Engineer: What surface does this nanobody cover on its target, an XRE family transcriptional regulator from Bacteroidota?

Target: MKTPIKRICIYPKDIERITGKSYRQSARMLQAIKKSLNKLENELVTIEEFCQYAGLKIEQVEPLIFG

Starting nanobody: EVQLVESGGGVVQPGGSLRLSCAASGFTSSIRNMYWYRQAAGIERELIASITRDGSDDYVDSVKGRFTISRDNSENTMYLQMNSLRAEDTGLYYCAALVSYDYDYLGNIELYWGQGTLVTVSS

Backbone model:
Amino acid sequence: MKTPIKRICIYPKDIERITGKSYRQSARMLQAIKKSLNKLENELVTIEEFCQYAGLKIEQVEPLIFG
Amino acid sequence: EVQLVESGGGVVQPGGSLRLSCAASGFTSSIRNMYWYRQAAGIERELIASITRDGSDDYVDSVKGRFTISRDNSENTMYLQMNSLRAEDTGLYYCAALVSYDYDYLGNIELYWGQGTLVTVSS
Repeated sequence: MKTPIKRICIYPKDIERITGKSYRQSARMLQAIKKSLNKLENELVTIEEFCQYAGLKIEQVEPLIFG
Repeated sequence: EVQLVESGGGVVQPGGSLRLSCAASGFTSSIRNMYWYRQAAGIERELIASITRDGSDDYVDSVKGRFTISRDNSENTMYLQMNSLRAEDTGLYYCAALVSYDYDYLGNIELYWGQGTLVTVSS
């Protein structure tokens, strides 16, 4: 592997872009992910954590991330 | 089964404008989001703009303020208005659609792709 994928944090706008859910639904999903991981409200969620929660593979999501 | 056909590519001078179109057909009710990608020679295809069914748009930094994505759900058509074009915008532009058959379940999201339309920005 020549260049590893950079670790990317995920925000409601990203979830909206990846899933087609509304911004409000995407913000709710982000909060649910934080709760399931016992994170504080100001802690960040990684793309890997999102994929695990949503039941998605990273290769399904990678094309939907801005480079 | 969704089919996407891009149009509107061509040759344009730096500083010029082009408008790309992407017509969707087939099971268009299954489309959630739509996207524009571009691929320059020797480079991986990159996502440049996205739009949700509700019209929420987002852009890669290099095109912000110059490109505008829009869609007309009644015509199943998406557009990319490209202004202030630069030589580095030259490439093959692809339309893509996110398809999901179960709005509440995300496990089987799938992208469908058009065949691309060529944009050349040169003096």

Analyst: It covers a charged stretch from target Lys13 to Lys21 and a largely hydrophobic patch around target Leu56, Pro63, Leu64 and Phe66. Nothing here is measured; every structure and effect on binding is a model's prediction. Numbering is sequential, following no antibody scheme.

Engineer: Binder Thr52 in CDR2 rests against target Glu16. How does swapping threonine 52 to asparagine change affinity?

Analyst: Probably lowers it sharply. Asparagine only grazes Glu16, and binder Ser56 loses its hydrogen bond to that glutamate, which may loosen this edge.

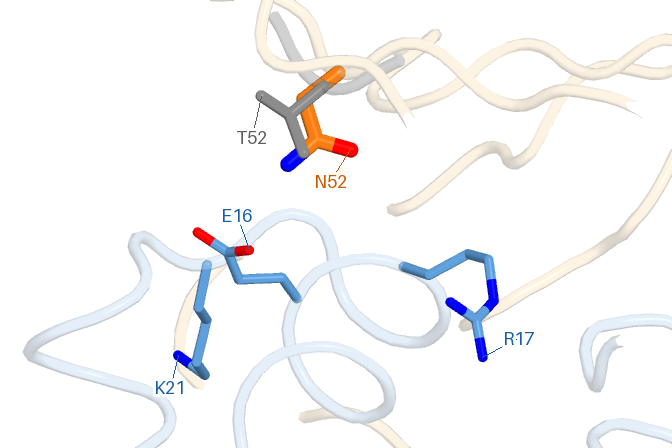
Threonine 52 to asparagine, with the old side chain gray, the new orange, and target Glu16, Arg17 and Lys21 blue. In every panel, a dashed line is a polar contact in that particular model; only those that persist from model to model count as bonds in the text.

Engineer: In CDR1, Arg32 skims target Gly20, and Asn33 hydrogen-bonds to the backbone of target Glu16 and Arg17. Does arginine 32 to tryptophan with asparagine 33 to leucine weaken binding?

Analyst: Yes, the predicted loss is large, and no reliable complex emerges. Leucine cannot make those bonds, though either swap could be responsible.

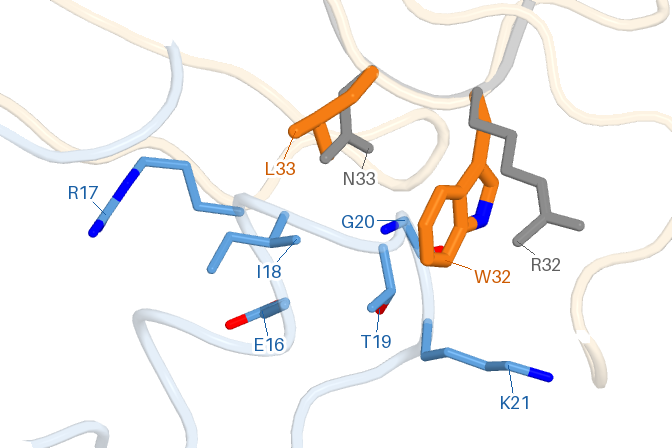
Arginine 32 to tryptophan and asparagine 33 to leucine, overlaid near target Glu16 through Lys21.

Engineer: Binder Tyr35 bonds to target Arg17's backbone and contacts target Leu64; binder Tyr59 brushes target Phe66. Would tyrosine 35 to glutamate plus tyrosine 59 to phenylalanine be an upgrade?

Analyst: No, a steep predicted downgrade, with uncertain docking. Charge beside Leu64 is a plausible cause, but the swaps are not separated.

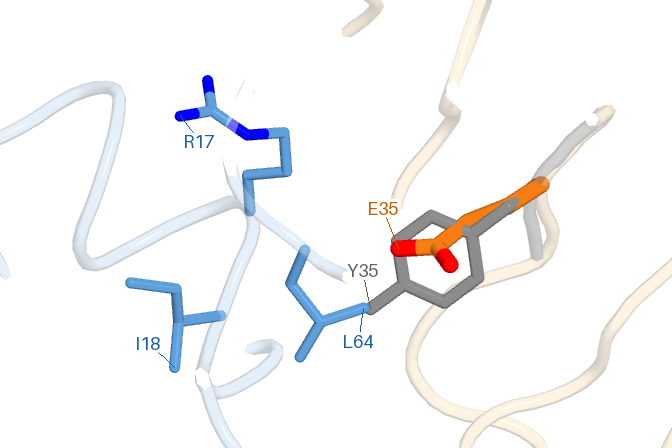
Tyrosine 35 to glutamate, overlaid near target Arg17, Ile18 and Leu64.

Engineer: Does threonine 52 to isoleucine, against target Glu16, weaken or strengthen the grip?

Analyst: Weakens it greatly, in the model. Isoleucine still meets Glu16, while binder Leu98 loses target Thr19. The local contacts don't explain the drop.

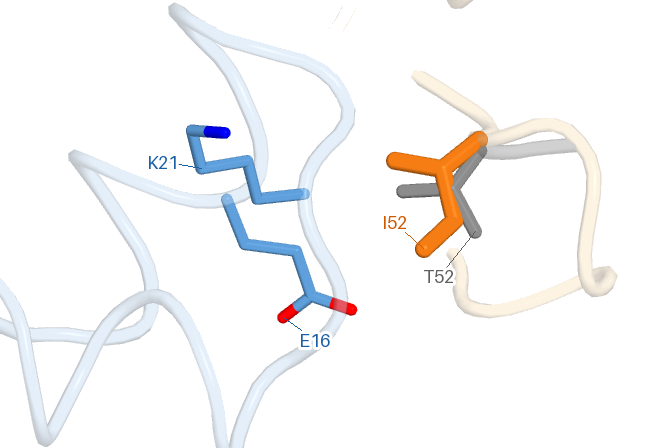
Threonine 52 to isoleucine, with target Glu16 and Lys21.

Engineer: Binder Ser56 hydrogen-bonds to target Lys13 and Glu16; Gly107 in CDR3 grazes target Gly55, Leu56 and Gln60. How does serine 56 to valine with glycine 107 to valine change affinity?

Analyst: Probably raises it, and this candidate becomes the incumbent. Val107 nestles against target Thr19 and forms a backbone-to-backbone hydrogen bond with target Ala54. Val56 only skims Glu16, and binder Asp57 loses its backbone bond to Lys13. The CDR3 gains may outweigh those losses, though neither swap is isolated.

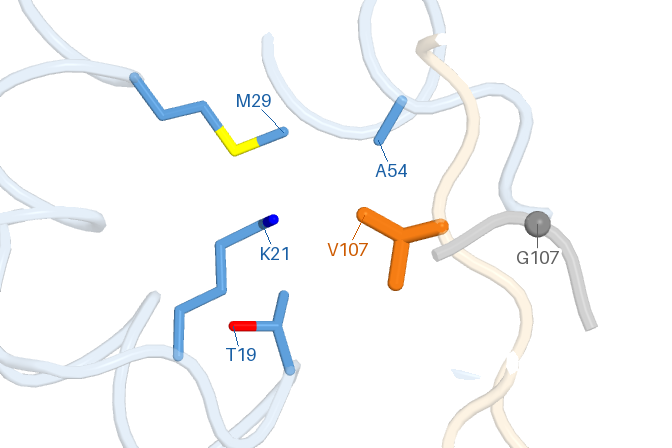
Glycine 107 to valine in the new pose, with target Thr19, Lys21, Met29 and Ala54.

Engineer: Ile109 in CDR3 leans on target Leu56. Does isoleucine 109 to leucine weaken binding?

Analyst: Yes, a large loss is expected. Leucine still reaches Leu56, so the contacts offer no explanation; side-chain branching may matter.

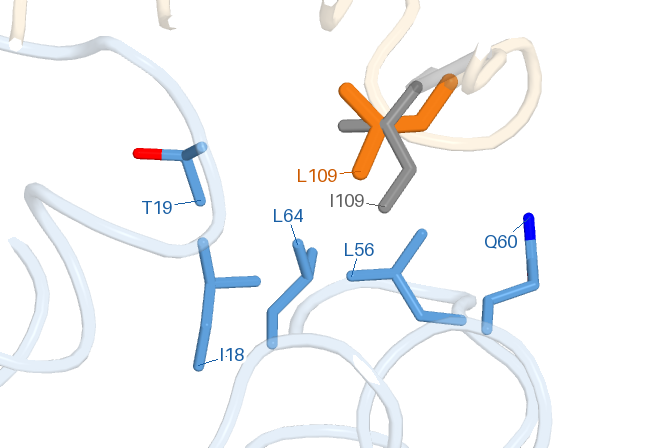
Isoleucine 109 to leucine, with target Leu56, Gln60 and Leu64.

Engineer: In CDR3, Leu106 now brushes target Tyr53, Ala54 and Gly55, while Leu111 contacts target Leu64. Would leucine 106 to serine plus leucine 111 to tryptophan be an upgrade?

Analyst: No, a major computed downgrade, without a dependable pose. Serine removes hydrophobic surface and tryptophan may crowd Leu64; either could hurt.

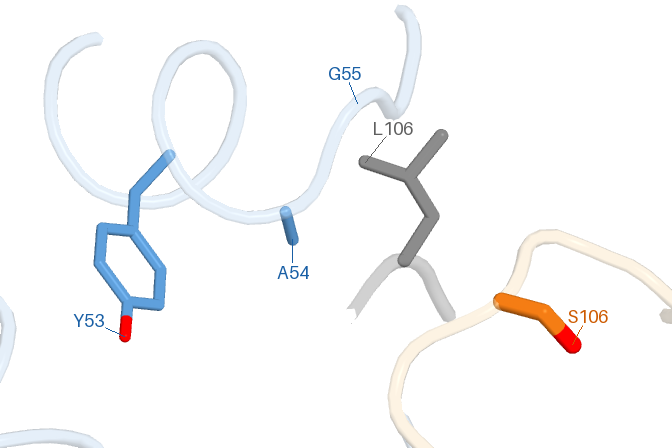
Leucine 106 to serine, overlaid near target Tyr53, Ala54 and Gly55.

Engineer: Does isoleucine 109 to threonine, against target Leu56, weaken or strengthen the grip?

Analyst: It is predicted to weaken it badly. Threonine scarcely reaches target Leu56 and Gln60. Binder Arg32 gains a bond to target Thr19's backbone, and binder Leu106 meets Leu56, but these apparently cannot replace isoleucine's packing.

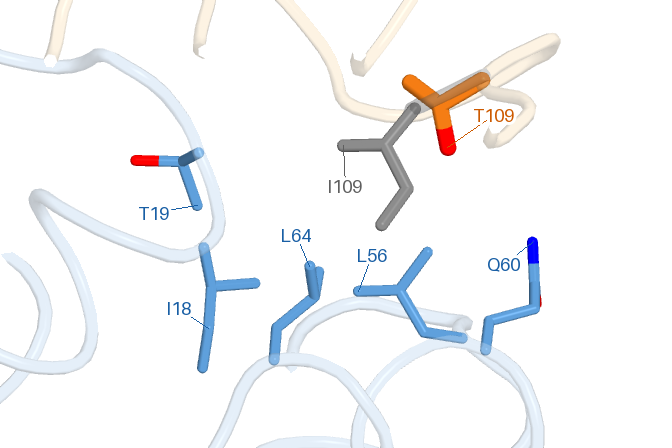
Isoleucine 109 to threonine, with target Leu56, Gln60 and Leu64.

Engineer: Asp58 in CDR2 forms a salt bridge with target Arg17 and touches target Lys13 and Phe66. How does aspartate 58 to glutamate change affinity?

Analyst: Probably raises it, so Glu58 joins both valines in the incumbent. Its partners are unchanged, leaving the gain unexplained, though the extra methylene may place the charge more comfortably.

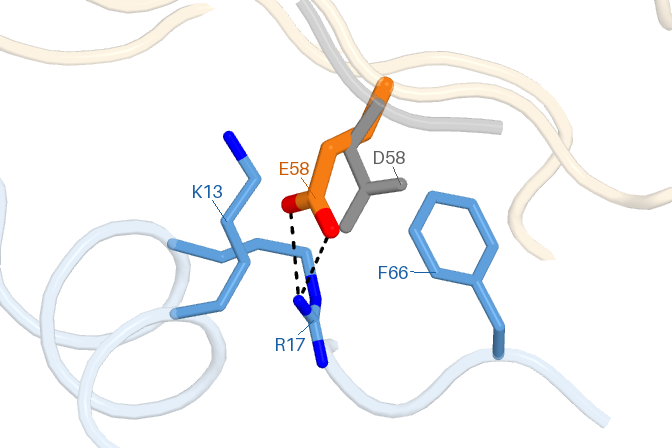
Aspartate 58 to glutamate, with target Lys13, Arg17 and Phe66.

Engineer: Leu98 in CDR3 sits against target Thr19. Does leucine 98 to valine weaken binding?

Analyst: Yes, severely, by prediction. The binder's placement becomes uncertain; valine may be too short to fill that space.

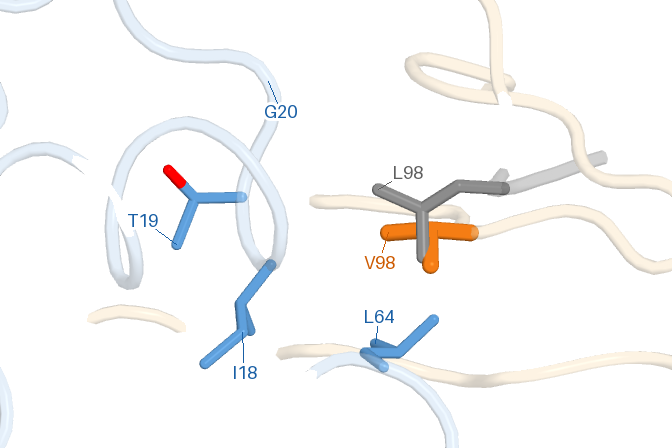
Leucine 98 to valine, with target Ile18, Thr19 and Gly20.

Engineer: Binder Ile109 touches target Leu56 and now also bonds through its backbone to target Gln60. Would isoleucine 109 to leucine upgrade this incumbent?

Analyst: No, it is a large predicted downgrade, with no trustworthy pose. Moving the branch point might disturb both contacts.

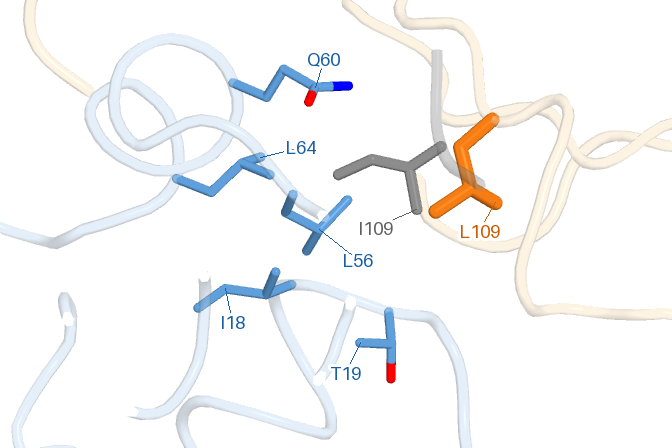
Isoleucine 109 to leucine, overlaid near target Leu56 and Gln60.

Engineer: Binder Asn33 holds the backbone of target Glu16 and Arg17; Ser100 in CDR3 grazes target Thr19. Does asparagine 33 to glutamate with serine 100 to histidine weaken or strengthen the grip?

Analyst: Weakens it greatly in the model, leaving the docking unresolved. Glutamate lacks asparagine's hydrogen-bond donor and may repel Glu16, though histidine could contribute.

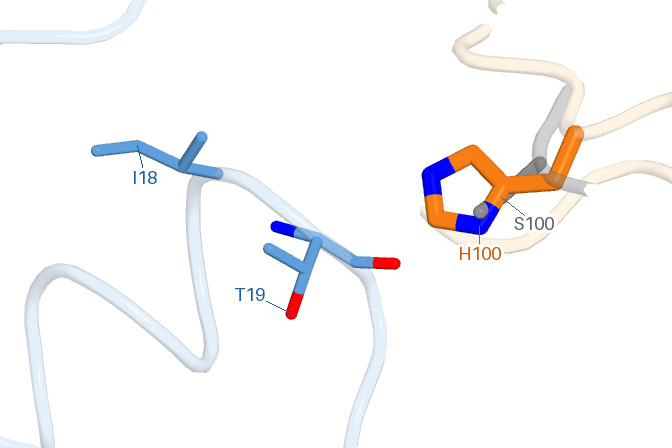
Serine 100 to histidine, overlaid near target Ile18 and Thr19.

Engineer: Binder Thr52 contacts target Glu16, and binder Tyr59 skims target Phe66. How does threonine 52 to asparagine with tyrosine 59 to tryptophan change affinity?

Analyst: Probably lowers it. Asparagine keeps no consistent contact, and tryptophan still only brushes Phe66. Lost packing at Glu16 would fit the earlier asparagine candidate.

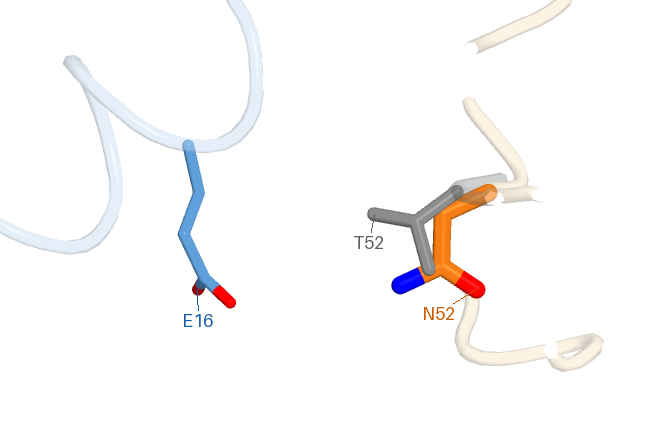
Threonine 52 to asparagine, with target Glu16.

Engineer: In CDR3, Tyr105 lightly touches target Met29, Tyr53 and Ala54, while Ile109 holds target Leu56 and Gln60. Does tyrosine 105 to aspartate with isoleucine 109 to leucine weaken binding?

Analyst: Yes, predicted binding falls steeply, and the pose is unreliable. The leucine swap alone does that, so aspartate's effect is unknown.

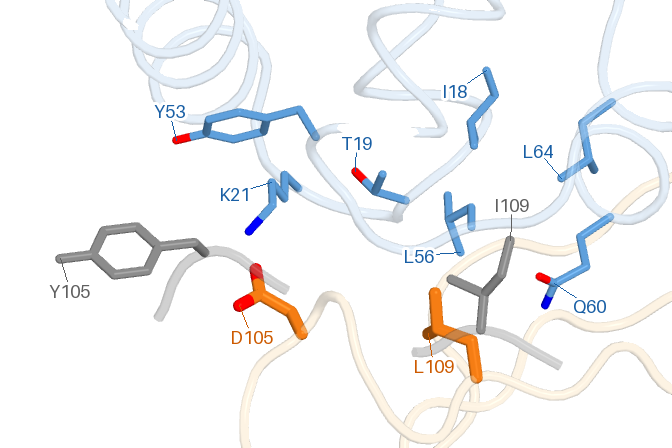
Tyrosine 105 to aspartate and isoleucine 109 to leucine, overlaid near target Tyr53, Leu56 and Gln60.

Engineer: Suppose someone swaps asparagine 33 to alanine, where the binder bonds to target Glu16 and Arg17. Would that be an upgrade?

Analyst: No, a large computed downgrade, with no convincing complex. This lone swap suggests that the amide's bonds to the target backbone anchor CDR1.

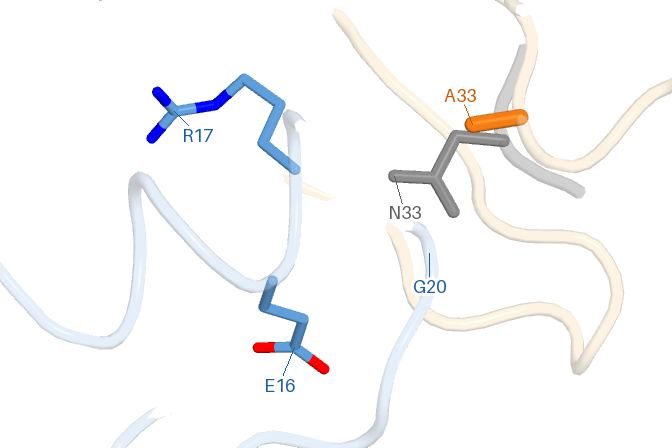
Asparagine 33 to alanine, with target Glu16, Arg17 and Gly20.

Engineer: Binder Val107 contacts target Thr19 and Ala54, and binder Ile109 meets target Leu56 and Gln60. Does valine 107 to isoleucine with isoleucine 109 to leucine weaken or strengthen the grip?

Analyst: The expected grip is far weaker, and the placement is doubtful. Leucine at 109 could account for that, so isoleucine at 107 cannot be judged separately.

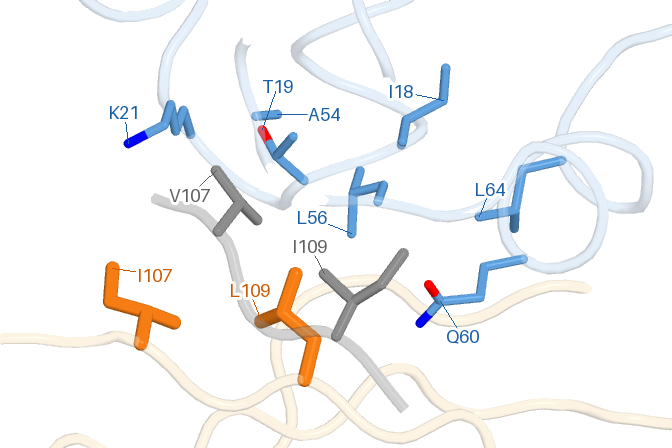
Valine 107 to isoleucine and isoleucine 109 to leucine, overlaid near target Thr19, Ala54 and Leu56.

Engineer: Which design comes out best?

Analyst: The incumbent carrying serine 56 to valine, aspartate 58 to glutamate and glycine 107 to valine. It is predicted to bind better than the start, with a confidently modelled interface.

Final nanobody: EVQLVESGGGVVQPGGSLRLSCAASGFTSSIRNMYWYRQAAGIERELIASITRDGVDEYVDSVKGRFTISRDNSENTMYLQMNSLRAEDTGLYYCAALVSYDYDYLVNIELYWGQGTLVTVSS

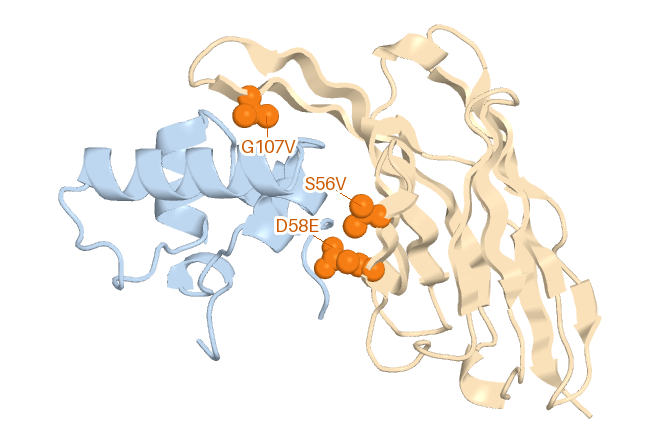
The final complex, target pale blue and binder pale orange, with changed side chains as orange spheres.

Engineer: What does this target want from a binder?

Analyst: Along the charged stretch, the predictions favor hydrogen-bond donors for the target backbone, supplied by binder Asn33 and Tyr35. They also favor binder Thr52 against target Glu16 and the longer acid, binder Glu58, opposite target Arg17.

In CDR3 they favor closely fitting aliphatic side chains: Leu98 and Val107 on target Thr19, Ile109 on target Leu56, and Leu111 on target Leu64. The evidence for binder positions 35, 107 and 111 comes only from paired swaps. Framework Tyr37, Leu47 and Val60 cover target Pro63, Leu64 and Phe66, with alternatives unexplored.

The predictions argue against removing the amide at binder position 33, shortening 98, or putting asparagine or isoleucine at 52. At 109, hydrophobicity alone seems insufficient: leucine, like the smaller, polar threonine, is predicted to bind far worse than isoleucine.